# Nanobody variants against a possible transcriptional regulatory protein from Mycobacteriales

The target is a possible transcriptional regulatory protein from Mycobacteriales.

Target sequence: MALLLREAIGDTLRSARSGQGKTLREVSDSARVSLGYLSEVERGRKEASSELLAAICGALDVPLSQVLSEVSERLARREAPVAASEAALASTAGSLSGIDVATKVVIPQVRAMAAA

Starting nanobody, numbered sequentially along the chain: QLQLQESGPGLVKPSETLSLTCTVSGGSISLFSYAQGWIRQPPGKGLEWIGHINAFGRTDYNPSLENRVTISVDTSKNQFSLKLSSVTAADTAVYYCARFELIDVDSYGLNVRGQGTLVTVSS

All structures and binding effects below are computed, not measured.

## Trial 1: p.Phe56Asn

Binder Phe56, in CDR2, rests against target Ala16, Gly19, Gln20 and Val62. Replacing it with asparagine is expected to reduce affinity greatly. The variant cannot be placed reliably, but a small polar amide probably covers this largely nonpolar patch poorly. Phe56 stays.

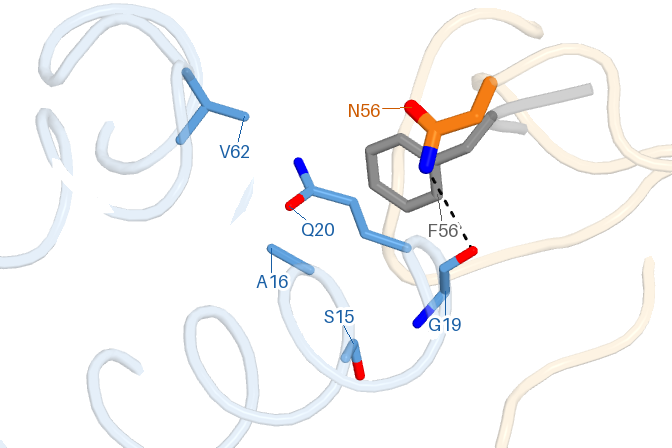
The p.Phe56Asn replacement, with the old side chain gray, the new one orange, and target Ala16, Gly19, Gln20 and Val62 blue. Only one of the repeated predictions is pictured each time, with dashes for its possible hydrogen bonds; the description keeps to bonds found in a majority of the models.

## Trial 2: p.Phe32Gln

In CDR1, Phe32 contacts target Thr12, Ala16, Val62, Gln66, Val67 and Glu70, and its backbone hydrogen-bonds to that glutamate. Glutamine here is expected to reduce affinity sharply and is dropped. No dependable binding arrangement emerges; losing a ring buried among alanine and valine side chains is the likely cost.

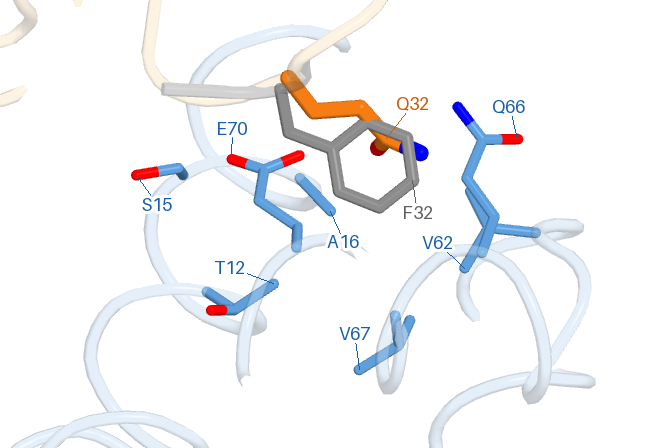
The p.Phe32Gln variant laid onto the earlier pose, near target Ala16, Val62, Val67 and Glu70.

## Trial 3: p.Phe56His

Histidine replaces the CDR2 phenyl ring lying on target Ala16, Gly19, Gln20 and Val62. This is expected to reduce affinity greatly, so Phe56 remains. The new contacts are uncertain, but aromaticity alone seems insufficient when the ring is smaller and more polar.

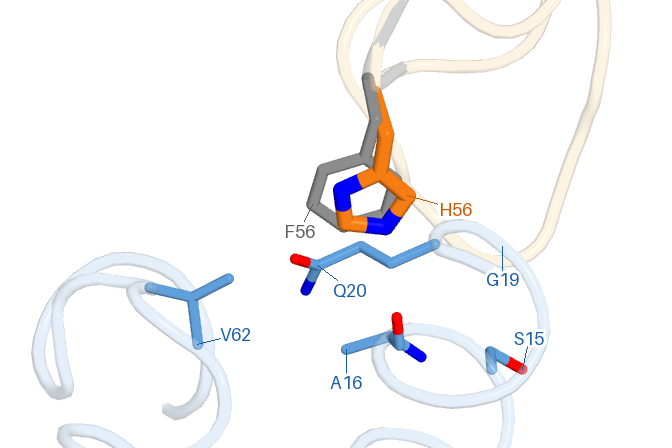
The p.Phe56His variant laid onto the earlier pose, near target Ala16, Gly19, Gln20 and Val62.

## Trial 4: p.Phe32Pro

Proline takes the place of binder Phe32, which nestles by target Ala16, Val62 and Val67 and bonds through its backbone to target Glu70. The replacement is expected to reduce affinity and is not kept. Its binding geometry is unresolved. Like glutamine, proline removes the large hydrophobic ring, and it may also constrain the loop.

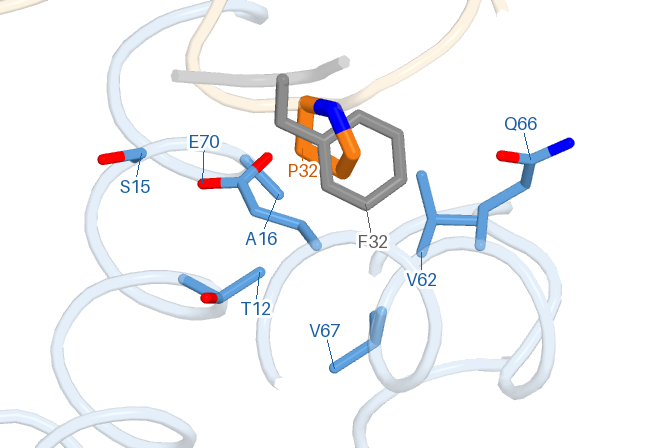
The p.Phe32Pro replacement beside target Ala16, Val62, Val67 and Glu70.

## Trial 5: p.Val105Asp

Binder Val105, in CDR3, only grazes target Ser18. Aspartate is expected to enhance affinity, making this the best design so far. Asp105 sits against Ser18 and forms a salt bridge with target Arg14, which binder Asp104 gives up as the nanobody shifts. Position 105 may be the better place from which to pair with this basic patch.

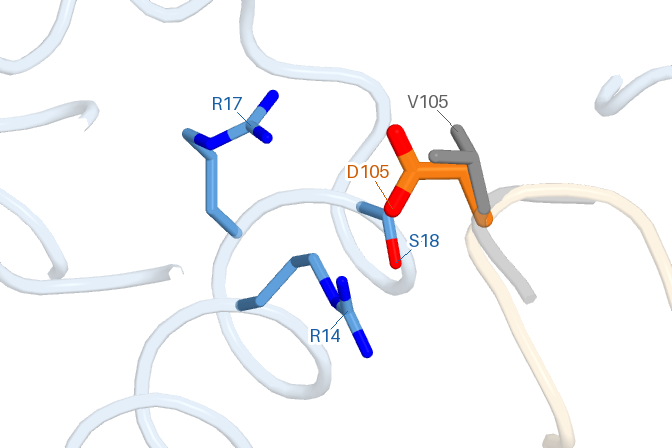
The p.Val105Asp replacement near target Arg14, Arg17 and Ser18, with the old binder laid onto the new pose.

## Trial 6: p.Tyr61Ile

Binder Tyr61, in CDR2, has no lasting contact with the target. Isoleucine is expected to leave affinity about the same and is not adopted. The binder shifts, but Ile61 also finds no partner, which probably explains the tolerance.

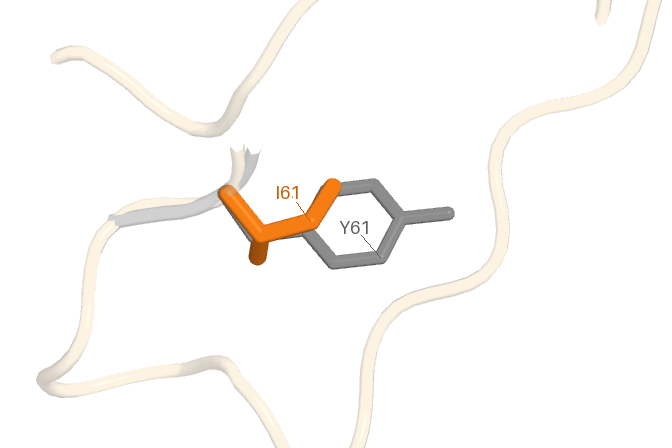
The p.Tyr61Ile replacement in overlaid binders, with no target residue near enough to draw.

## Trial 7: p.Leu31Arg

Leu31 in CDR1 leans on target Glu70. Arginine here is expected to enhance affinity greatly, and it joins Asp105 in the best design so far. Arg31 keeps the Glu70 contact and reaches target Glu73, forming a salt bridge. A long, positive side chain appears to suit this acidic helix face, enough to outweigh binder Ser33 losing its hydrogen bonds to target Glu70 and Arg74 as the pose moves.

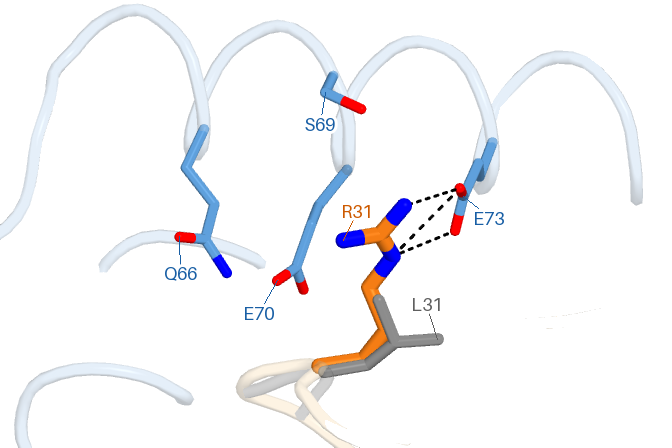
The p.Leu31Arg replacement beside target Gln66, Ser69, Glu70 and Glu73.

## Trial 8: p.Phe56Gly and p.Arg58Ile

Both replacements fall in CDR2, where Phe56 covers target Ala16, Gly19, Gln20 and Val62, and Arg58 lies along Gln20 and hydrogen-bonds to its backbone. Together they are expected to reduce affinity severely, and neither is kept.

Gly56 merely brushes target Gly19, while Ile58 touches Gln20 without the hydrogen bond. New contacts in the shifted pose, including binder Trp49 against target Ile107, do not compensate. Trials 1 and 3 make the missing ring a plausible cause, though this trial cannot separate the two effects.

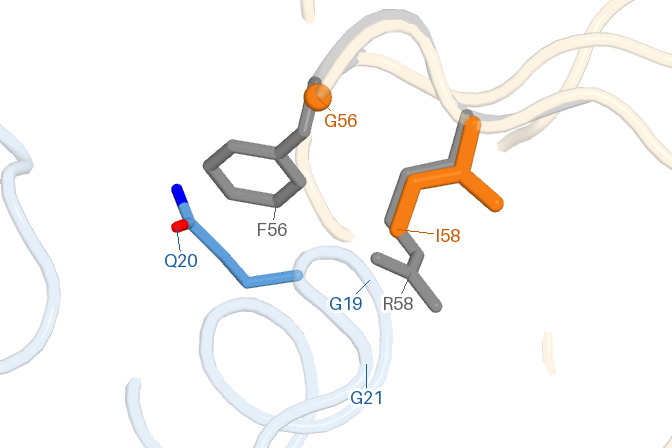
The p.Phe56Gly and p.Arg58Ile replacements in overlaid binders, near target Gly19, Gln20 and Gly21.

## Trial 9: p.Leu110Thr

Leu110 in CDR3 makes a hydrophobic contact with target Val101. Threonine is expected to reduce affinity, so leucine stays. Thr110 only skims target Asp100, Thr103 and Val105, suggesting that it is too short or polar. Contacts also change elsewhere: binder Ser33 regains its bonds to target Glu70, while binder Arg58 loses its bond to target Gln20.

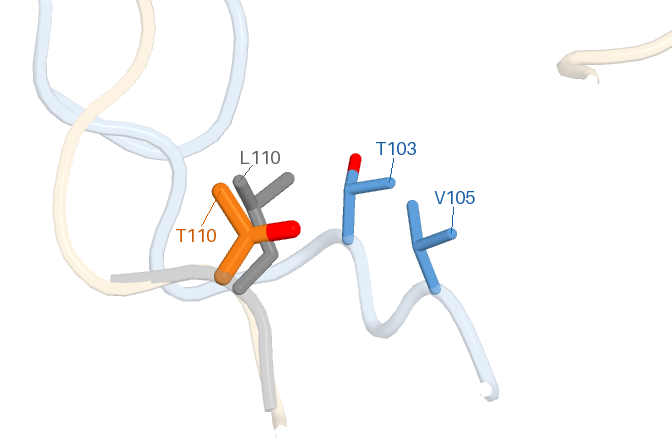
The p.Leu110Thr replacement in overlaid binders, near target Thr103 and Val105.

## Trial 10: p.Leu110Arg

The same leucine, against target Val101, now becomes arginine. This is expected to reduce affinity and is set aside. Arg110 finds no stable partner, and the binder moves, restoring its Ser33 hydrogen bonds but losing some contacts from Arg31, Phe32 and Arg58. Alongside the threonine result, this suggests that length cannot substitute for nonpolar character.

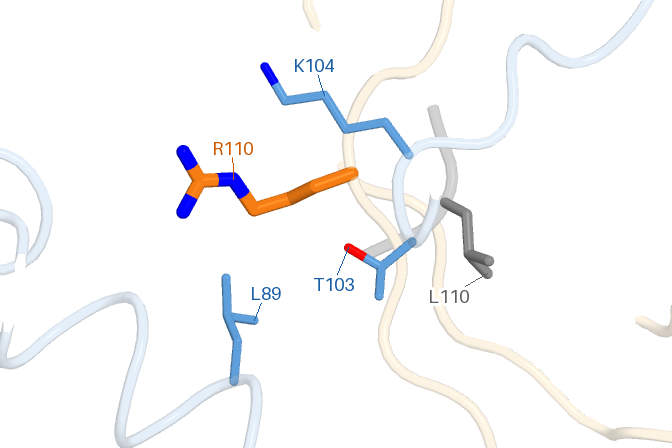
The p.Leu110Arg replacement in overlaid binders, near target Leu89, Thr103 and Lys104.

## Trial 11: p.Tyr34Phe

In the best design so far, CDR1 Tyr34 makes only glancing contact with target Arg77. Removing its hydroxyl is expected to leave affinity essentially unchanged, and tyrosine is retained. Phe34 meets Arg77 just as lightly, so the hydroxyl seems to add little in this setting.

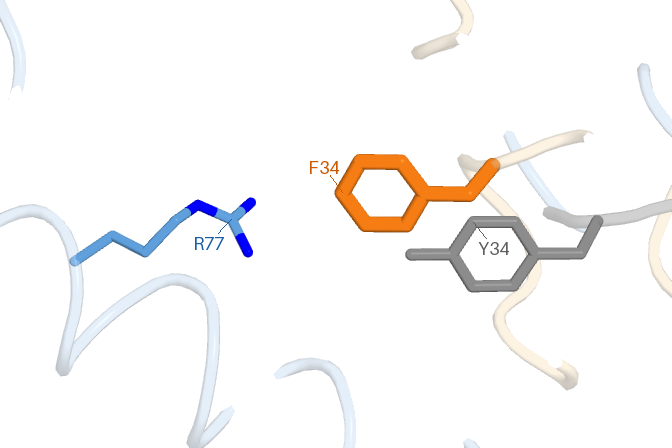
The p.Tyr34Phe replacement beside target Arg77.

## Trial 12: p.Arg58Leu and p.Asp60Glu

In CDR2, Arg58 contacts target Gln20 and bonds to its backbone, while Asp60 hardly reaches target Met113. The paired replacements are expected to reduce affinity and are discarded. Leu58 still touches Gln20, and Glu60 gains a hydrogen bond to the backbone of target Gln109. Losing the arginine's bond may matter, but either replacement or the accompanying shift could be responsible.

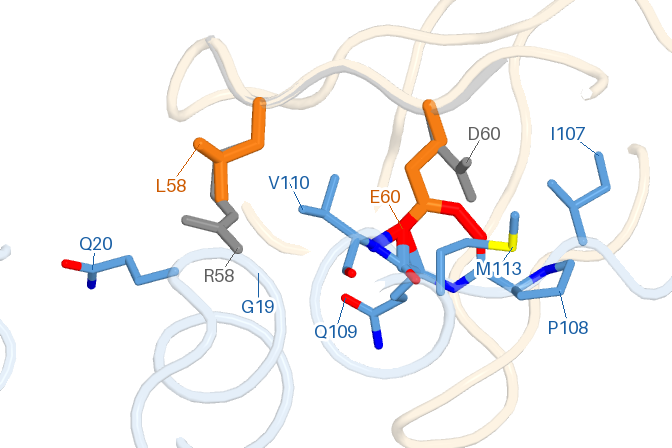
The p.Arg58Leu and p.Asp60Glu replacements in overlaid binders, near target Gln20, Gln109 and Met113.

## Trial 13: p.Leu102Asn and p.Gly109Glu

Within CDR3, Leu102 rests on target Ser15, and Gly109 has no persistent partner. Replacing both is expected to enhance affinity, and the pair enters the best design so far.

Asn102 stays against Ser15 and hydrogen-bonds to it and to target Arg14, while Glu109 meets target Pro108. In the shifted pose, binder Ser33 recovers its bonds to target Glu70 and Arg74. However, binder Phe32 leaves target Thr12, and binder Asp105 loses its bridge to Arg14. An amide plausibly suits these polar neighbours better than leucine, but neither replacement can be credited alone.

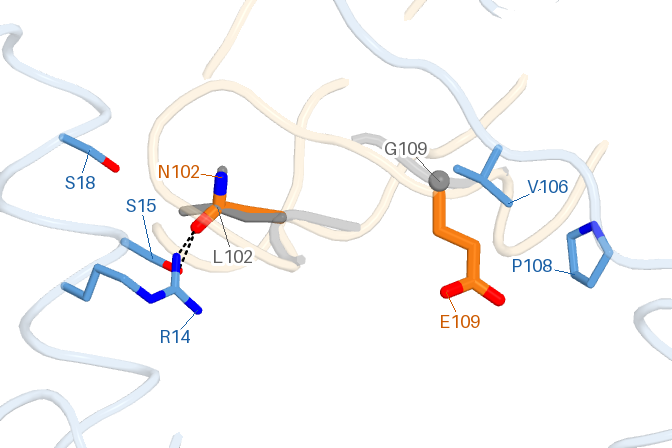
The p.Leu102Asn and p.Gly109Glu replacements in overlaid binders, near target Arg14, Ser15 and Pro108.

## Trial 14: p.Arg31Leu

Binder Arg31, which lies against target Glu70 and pairs with Glu73, returns to leucine. The reversal is expected to reduce affinity, so arginine stays. Leu31 touches only Glu70, supporting the inference from trial 7 that reaching Glu73 with a positive charge matters.

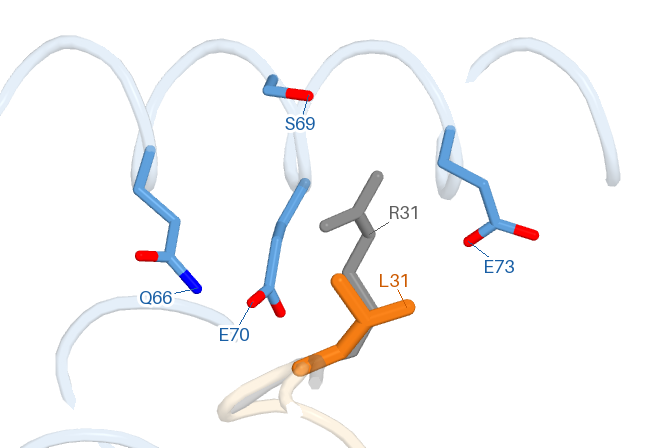
The p.Arg31Leu replacement beside target Gln66, Ser69, Glu70 and Glu73.

## Trial 15: p.Asp105Leu

Binder Asp105 now forms a salt bridge with target Arg17 and a backbone hydrogen bond to target Ser18, while sitting near the like charge of target Glu42. Leucine is expected to reduce affinity and is rejected. Leu105 lies against target Arg14, and binder Asn102 loses its bond to that arginine. Pairing with the basic patch apparently outweighs any repulsion from Glu42, consistent with aspartate also outranking valine.

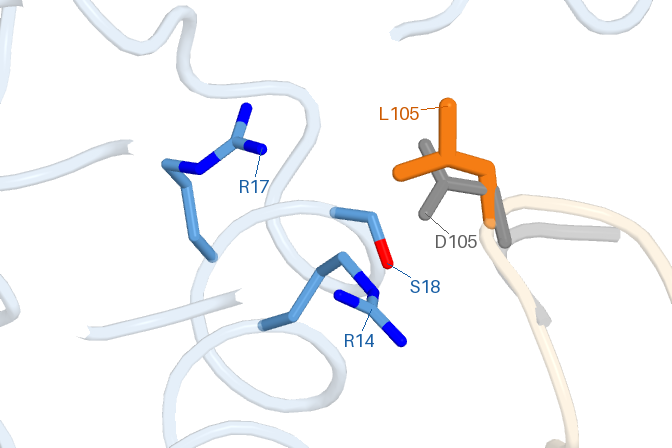
The p.Asp105Leu replacement beside target Arg14, Arg17 and Ser18.

## Trial 16: p.Phe56Trp and p.Phe100Ile

Binder Phe56 contacts target Ala16, Gly19, Gln20 and Val62, whereas Phe100 in CDR3 has no regular target partner. This combination is expected to reduce affinity greatly and is not carried forward. Trp56 keeps the other contacts but misses Val62, and binder Asn102 disengages from target Arg14 and Ser15. The larger ring may displace the binder, or Phe100 may support CDR3 from within; the trial does not distinguish these explanations.

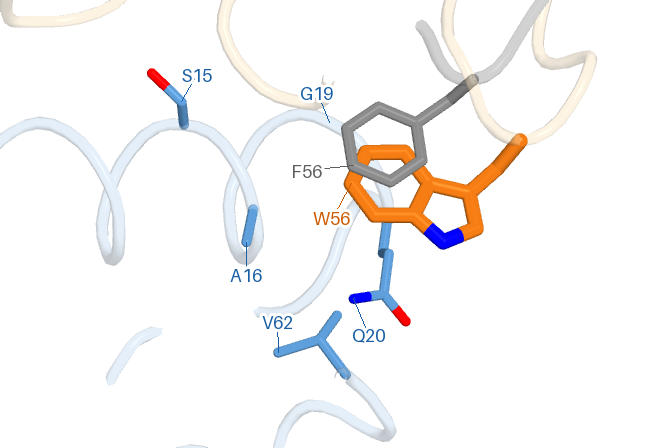
The p.Phe56Trp replacement beside target Ala16, Gly19, Gln20 and Val62.

## Trial 17: p.Leu110Met

Binder Leu110 now sits against target Thr92. With methionine, affinity is expected to stay about level, and leucine is kept. Met110 only brushes target Thr103, so direct contacts do not explain the tolerance. Similar size and hydrophobicity may be what sets it apart from threonine and arginine.

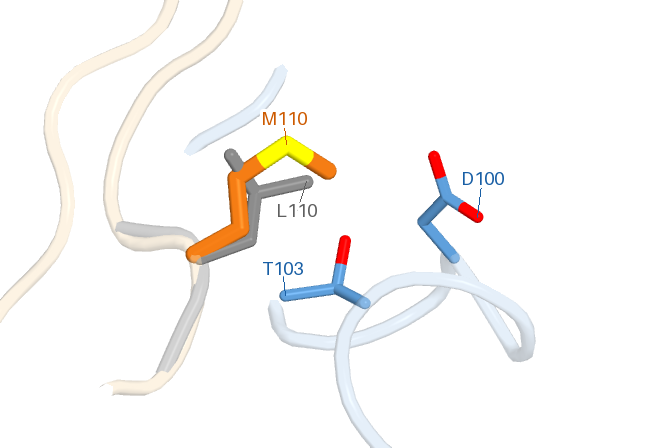
The p.Leu110Met replacement in overlaid binders, near target Asp100 and Thr103.

## The best design overall

The design from trial 13 ranks highest. It carries p.Leu31Arg, p.Leu102Asn, p.Val105Asp and p.Gly109Glu, which together are expected to enhance affinity greatly over the start, and its interface is confidently predicted.

Final sequence: QLQLQESGPGLVKPSETLSLTCTVSGGSISRFSYAQGWIRQPPGKGLEWIGHINAFGRTDYNPSLENRVTISVDTSKNQFSLKLSSVTAADTAVYYCARFENIDDDSYELNVRGQGTLVTVSS

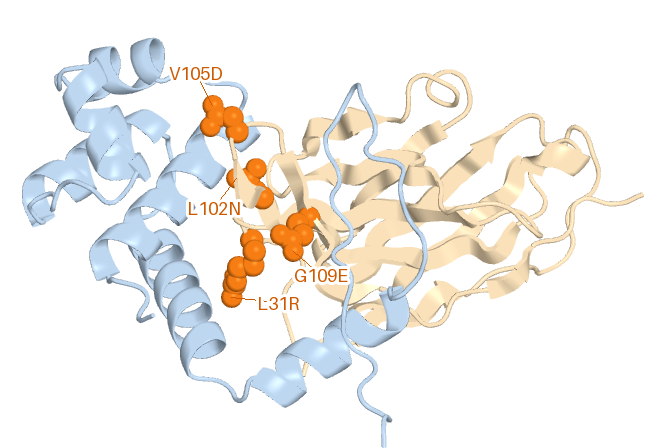
The whole final complex, with the target pale blue, the binder pale orange and side chains that differ from the start as orange spheres.

## What this target wants from a binder

The predictions favor phenylalanine at binder positions 32 and 56, covering the nonpolar surface around target Ala16 and Val62. Every variant that replaces either ring ranks lower.

Around these anchors, they favor complementary charge: arginine at 31 for target Glu73, and aspartate at 105 for the target's Arg14 and Arg17 patch. In the final model, binder Glu101 also pairs with target Arg74 and Arg77, and binder Ser33 bonds to target Glu70 and Arg74, though neither position is varied. Binder Asn102 and Glu109 are favored as a pair, and position 110 does best with a nonpolar leucine or methionine.

The predictions argue against smaller or more polar side chains at 32 and 56, leucine at 31, aliphatic residues at 105 and polar ones at 110. Tryptophan at 56 and aliphatic residues at 58 also warrant caution, although they appear only alongside other replacements.